# Designing a minibinder against a plant PH domain protein

The target is a green plant protein containing a pleckstrin homology (PH) domain. Its site combines a loop bearing tyrosine and isoleucine, a cluster of positively charged side chains and a largely nonpolar N-terminal helix.

Target sequence: MASLWRAATTALTQTQTTQTDCDGVEFWSNPERTGWLMKQGEYIKTWRRRWFVLKQGKLFWFKDSTVTRESKPRGVIPVATCLTVKGAEDVLNKQHAFELSTRTETMYFIADSEKEKEDWINSIGRSIVQHSRSVTDSEIVDYDNKR

The starting binder, with 64 residues and two helices: DNEEERIDRLYDRFQYMFREIERLIDSGKLSEEEKKRIEKFIEEIEKRMSKFFEEFEERLRQRQ

All structures and binding outcomes here are computed rather than measured. Each round makes substitutions in the binder and compares the result with the reference, the best design so far.

## Round 1: Y16F and F53Y

Y16F with F53Y is predicted to weaken binding. Binder Tyr16 originally grazes target Thr17, while binder Phe53 rests against target Ile44. A new hydroxyl may suit that nonpolar contact poorly, but the variant cannot be placed reliably.

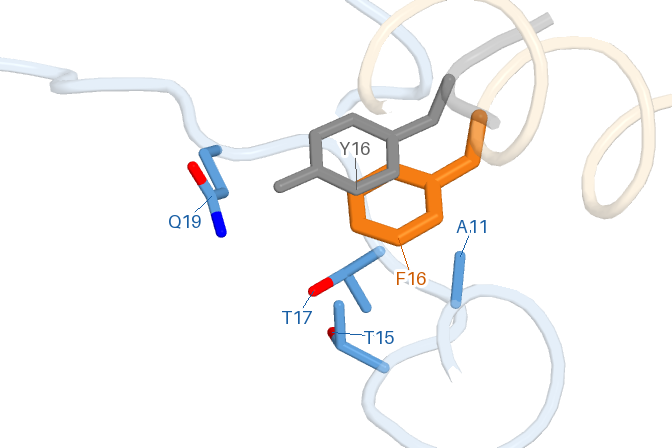
Y16F near target Ala11 and Thr17, with the old side chain gray, the new one orange and target residues blue. In every panel, a dashed line is a polar contact in that particular model; some don't hold up in repeat predictions, and the text doesn't count them.

## Round 2: Q15N and E54Y

Q15N and E54Y are predicted to be tolerated, without displacing the reference. The shorter Asn15 still hydrogen-bonds to the target backbone at Tyr43 and Ile44, adding Glu42. Looser contact between binder position 54 and target Thr46 may offset any gain.

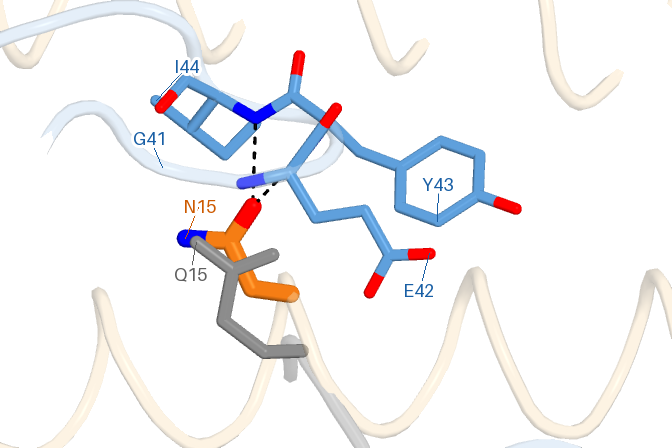
Q15N beside target Gly41, Glu42, Tyr43 and Ile44.

## Round 3: R9Q and M49F

With R9Q and M49F, predicted affinity falls. Removing binder Arg9 should ease repulsion from target Arg74, so the likelier problem is a rigid ring replacing flexible Met49 against target Ile44. No dependable pose confirms this.

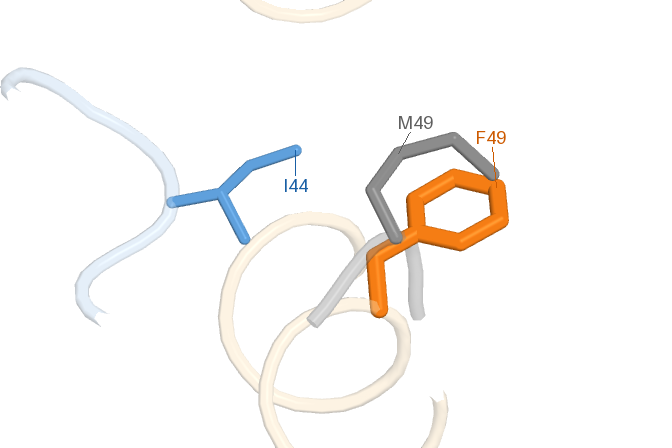
M49F beside target Ile44.

## Round 4: Q15N and Y16R

Q15N plus Y16R leaves predicted affinity about level, and neither is kept. Binder Asn15 preserves the backbone hydrogen bonds to target Tyr43 and Ile44. Arg16, like the tyrosine it replaces, only skims the target.

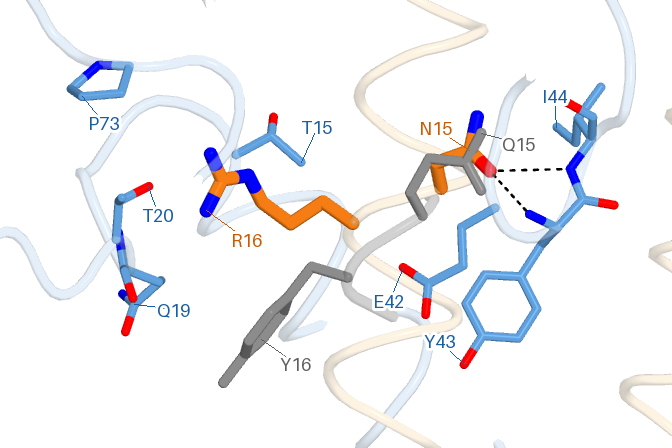
Q15N and Y16R with target Gln19, Tyr43 and Ile44.

## Round 5: D12E and E46Q

D12E and E46Q are predicted to strengthen binding, and both enter the reference. Binder Glu12 keeps the salt bridge to target Arg50 and lies against Arg74, which now pairs with binder Glu5. Binder Gln46 turns a packing contact with target Tyr43 into a backbone hydrogen bond, which an amide can donate and a carboxylate cannot. Either change could explain the gain.

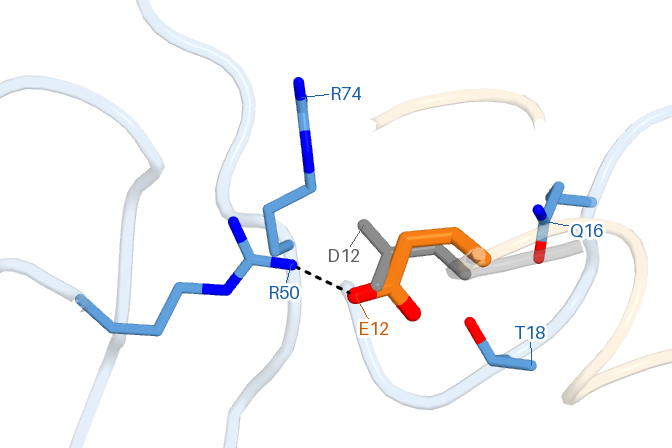
D12E beside target Arg50 and Arg74.

## Round 6: Q15R and I42L

Predicted affinity falls sharply with Q15R and I42L, and no reliable pose emerges. Binder Gln15 normally hydrogen-bonds to the backbone of target Tyr43 and Ile44, where arginine may be too bulky. Binder Ile42 only brushes target Leu4, though its replacement could also contribute.

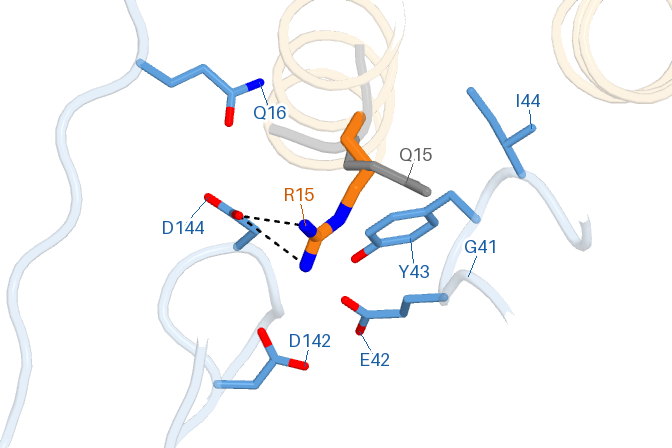
Q15R near target Glu42, Tyr43 and Ile44.

## Round 7: E5L and M17F

Together, E5L and M17F are predicted to diminish binding. The first removes the acid that pairs with target Arg74. The second may crowd target Ala8, Ala11 and Leu12, where methionine nestles, although the new arrangement is uncertain.

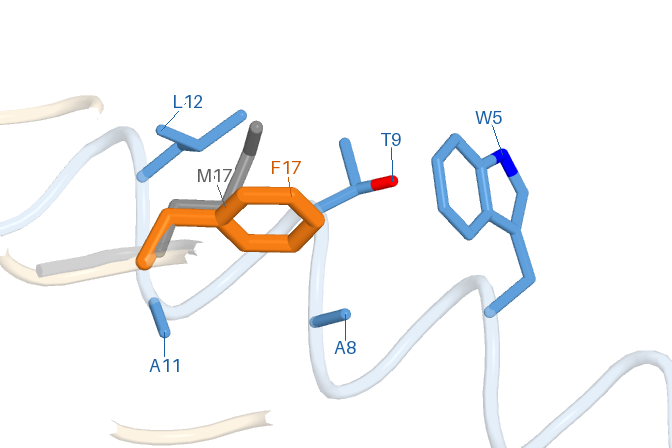
M17F near target Ala8, Ala11 and Leu12.

## Round 8: D8N and F53L

D8N with F53L is predicted to be severely damaging. In the reference, binder Asp8 forms salt bridges with target Arg48, Arg50 and Arg74, which neutral asparagine cannot do. Leucine may also cover target Ile44 less well than phenylalanine. The variant has no trustworthy pose.

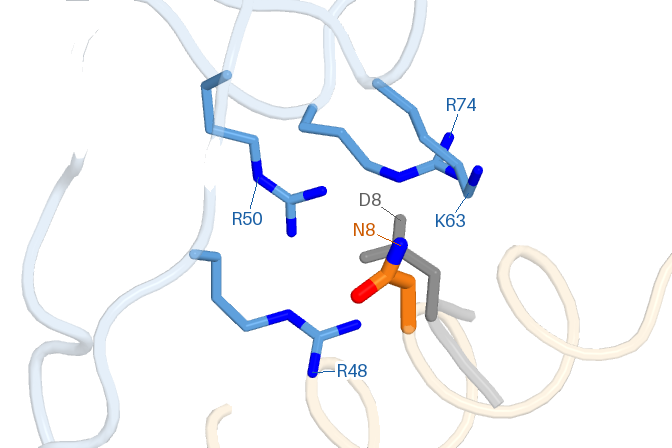
D8N overlaid on the reference pose, near target Arg48, Arg50, Lys63 and Arg74.

## Round 9: E5R and M17L

E5R and M17L are predicted to destabilize the complex greatly, leaving its geometry unresolved. Reversing the charge of binder Glu5 could turn attraction to target Arg74 into repulsion, and branched leucine may fit the target helix less well than methionine.

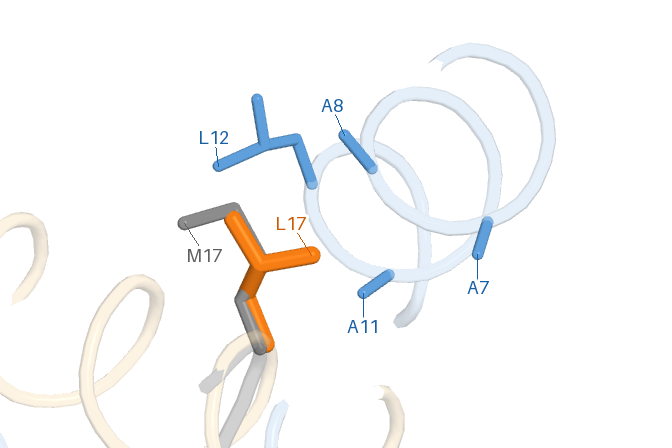
M17L near target Ala7, Ala8, Ala11 and Leu12.

## Round 10: R9E and M49I

Predicted affinity rises with R9E and M49I, and both carry forward. Binder Glu9 hardly reaches target Arg74, so any benefit there probably comes from removing the old repulsion. Binder Ile49 maintains the packing against target Ile44, and binder Arg13 gains a hydrogen bond to the backbone of target Leu12.

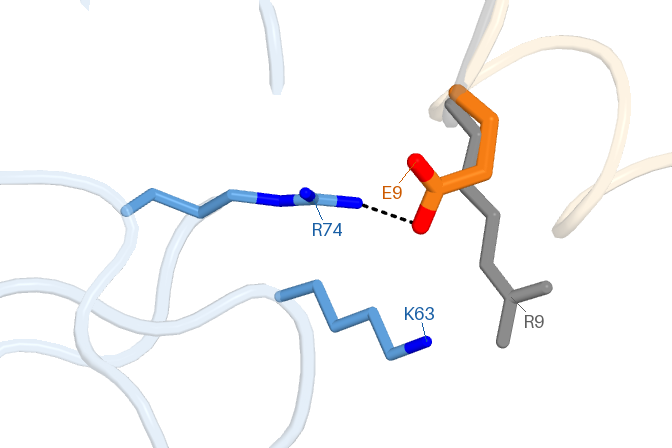
R9E near target Lys63 and Arg74.

## Round 11: E5V and E57Q

E5V plus E57Q is predicted to weaken binding drastically. In the current reference, binder Glu5 pairs with target Lys63 and binder Glu57 with target Arg48. Losing these salt bridges is a plausible cause, though the variant's own contacts are unclear.

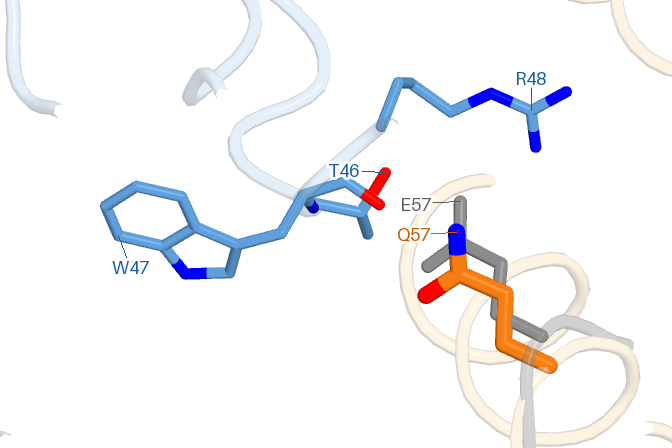
E57Q overlaid on the reference pose, near target Thr46 and Arg48.

## Round 12: Y16Q and S50T

Y16Q and S50T are predicted to be advantageous and join the reference. Their own contacts do not explain why: Gln16 touches target Ala11 less than tyrosine does, and Thr50 stays peripheral. The benefit may be indirect, as binder Phe41 gains packing against target Leu4 and binder Glu57 a hydrogen bond to target Thr46.

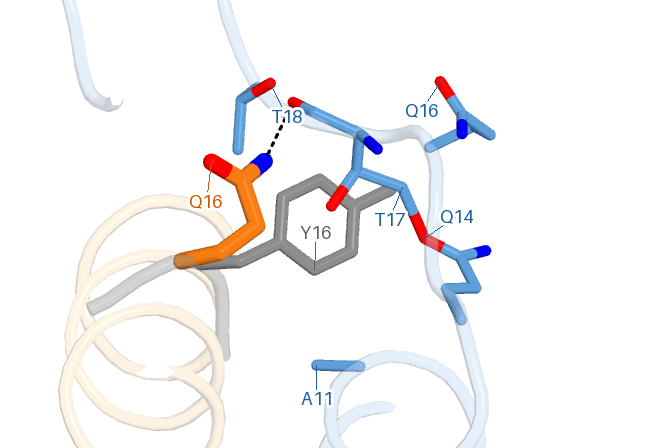
Y16Q near target Ala11, Gln14 and Thr17.

## Round 13: Y11E and Q15E

With Y11E and Q15E, predicted affinity falls steeply. Binder Tyr11 normally hydrogen-bonds to the backbone of target Gly41, Ile44 and Thr46 and lies against Ile44 and Arg48. Glu11 instead pairs with target Arg50 and Arg74, while binder Asp8 loses target Arg48 and binder Glu12 trades target Arg50 for Arg74. Binder Glu15 keeps its backbone bonds but sits near the like charge of target Glu42. The new salt bridges apparently cannot replace the ring's contacts.

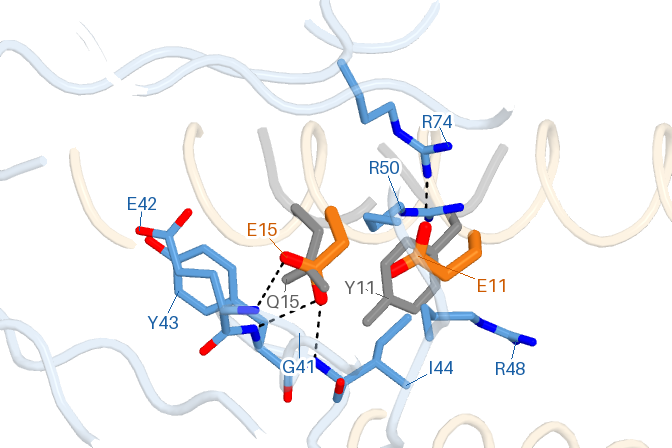
Y11E and Q15E with target Glu42, Ile44, Arg50 and Arg74.

## Round 14: Q46M and E57Q

Q46M and E57Q are predicted to be highly damaging, and yield no convincing pose. Methionine cannot reproduce binder Gln46's hydrogen bond to the backbone of target Tyr43, and Gln57 lacks the charge that pairs with target Arg48. Either loss may be responsible.

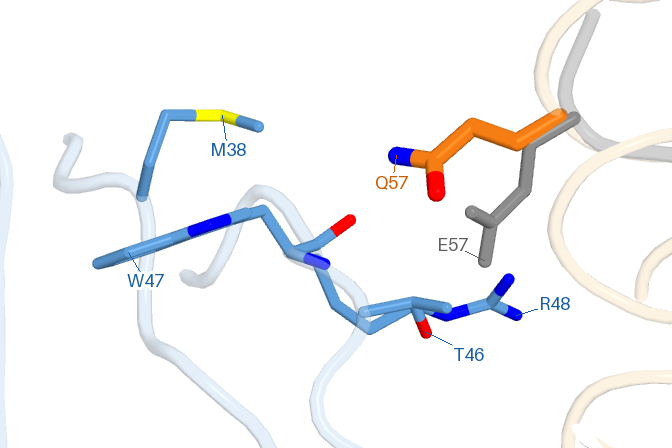
E57Q superimposed on the reference pose, beside target Thr46, Trp47 and Arg48.

## Round 15: Y11H and Q15E

Y11H with Q15E is predicted to be tolerated, and the reference stands. Binder His11 retains the packing against target Ile44 and Arg48 and hydrogen-bonds to the loop, as does binder Glu15. This variant differs from round 13 only at position 11, tying that loss to Glu11 and suggesting that a polar ring matters here.

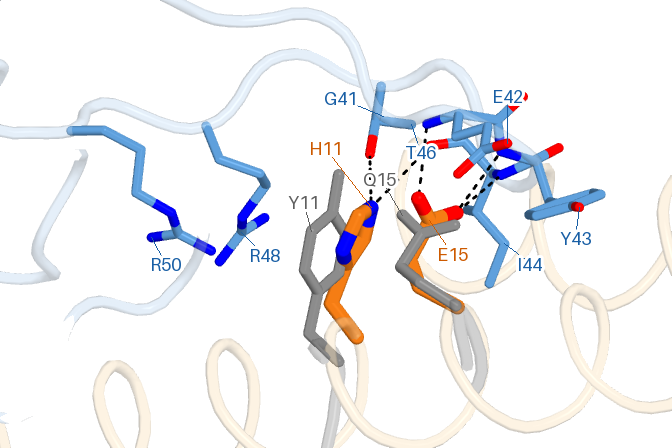
Y11H and Q15E with target Glu42, Ile44, Thr46 and Arg48.

## Round 16: E4N and E57K

E4N and E57K are predicted to diminish binding severely. Binder Glu4 makes only glancing contact with target Lys63, so suspicion falls on Lys57, which puts a positive charge where an acid paired with target Arg48. The variant's placement is too uncertain to check.

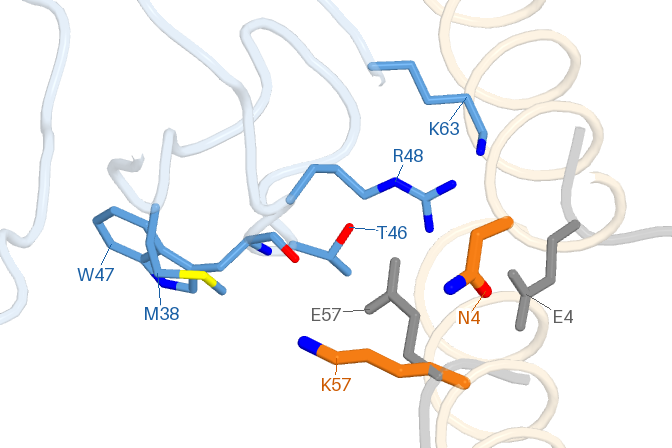
E4N and E57K overlaid on the reference pose, near target Thr46, Arg48 and Lys63.

## Round 17: E12Y and R37L

Predicted affinity hardly moves with E12Y and R37L, so neither is kept. Binder Tyr12 gives up the salt bridge to target Arg50 but still leans on Arg74, whose new pairing with binder Glu9 may compensate. Binder Leu37 loses only a faint contact with target Met1.

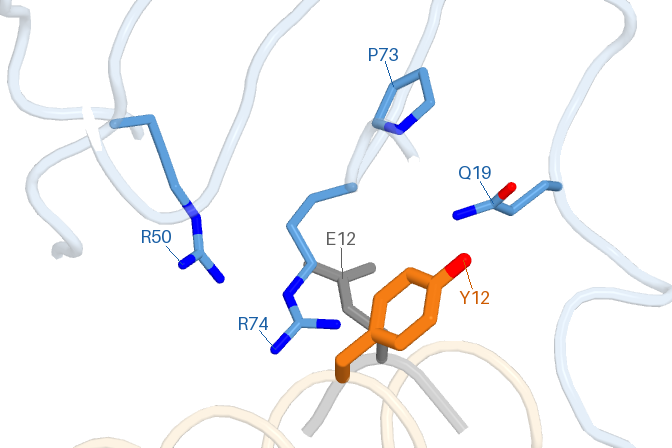
E12Y near target Arg50, Pro73 and Arg74.

## Round 18: E22D and R37Y

E22D and R37Y are predicted to be roughly neutral, leaving the reference unchanged. The shorter Asp22 preserves the hydrogen bond and packing with target Tyr43. Binder Tyr37 settles against target Met1, while binder Glu57 loses its hydrogen bond to target Thr46.

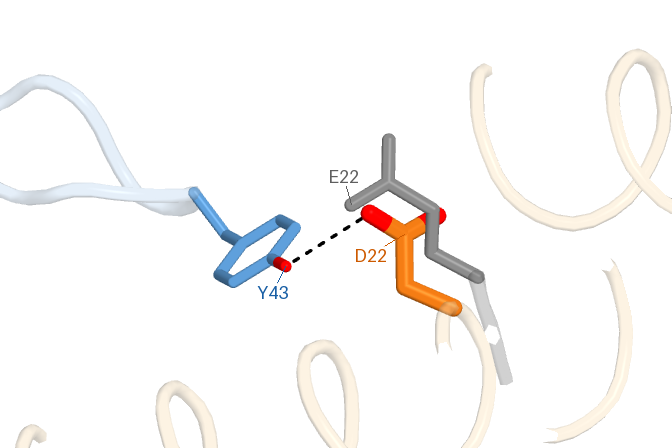
E22D beside target Tyr43.

## Round 19: E22D and E57D

E22D with E57D is predicted to boost binding, and both are adopted. Binder Asp22 still engages target Tyr43. Binder Asp57 keeps the salt bridge to target Arg48 but leaves Thr46, and binder Asp8 loses its own bridge to Arg48. Round 18 hints that E57D matters more, but the contacts do not explain the gain.

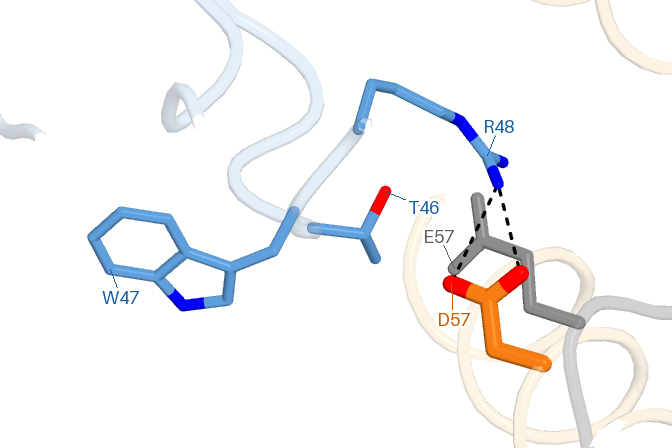
E57D near target Thr46, Trp47 and Arg48.

## What this target wants from a binder

The best design carries R9E, D12E, Y16Q, E22D, E46Q, M49I, S50T and E57D. It is predicted to bind far more strongly than the start, with a confidently modelled interface.

Final sequence: DNEEERIDELYERFQQMFREIDRLIDSGKLSEEEKKRIEKFIEEIQKRITKFFEEFDERLRQRQ

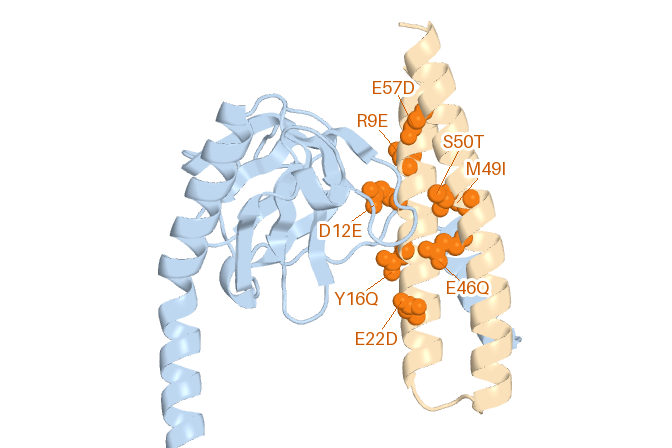
The final complex, with the target pale blue, the binder pale orange and side chains that differ from the start as orange spheres.

The predictions favor an acidic face toward target Arg48, Arg50, Lys63 and Arg74. Every variant that removes an acid at binder position 5, 8 or 57 fares worse, though always alongside another substitution. Position 12 is more forgiving, and the best design avoids a positive charge at 9.

At the target loop, they favor binder side chains that hydrogen-bond to backbone: tyrosine or histidine at 11, a modest polar residue such as glutamine at 15, and probably an amide at 46. Glutamate at 11 is disfavored, and arginine at 15 is suspect.

Nonpolar packing completes the modelled interface. Binder Phe14, Phe18, Ile49 and Phe53 surround target Ile44, while binder Met17, Ile21, Ile38, Phe41 and Ile42 meet the target helix. As far as paired substitutions can show, the predictions favor keeping the binder's Met17 and Phe53 and avoiding a bulky ring at 49.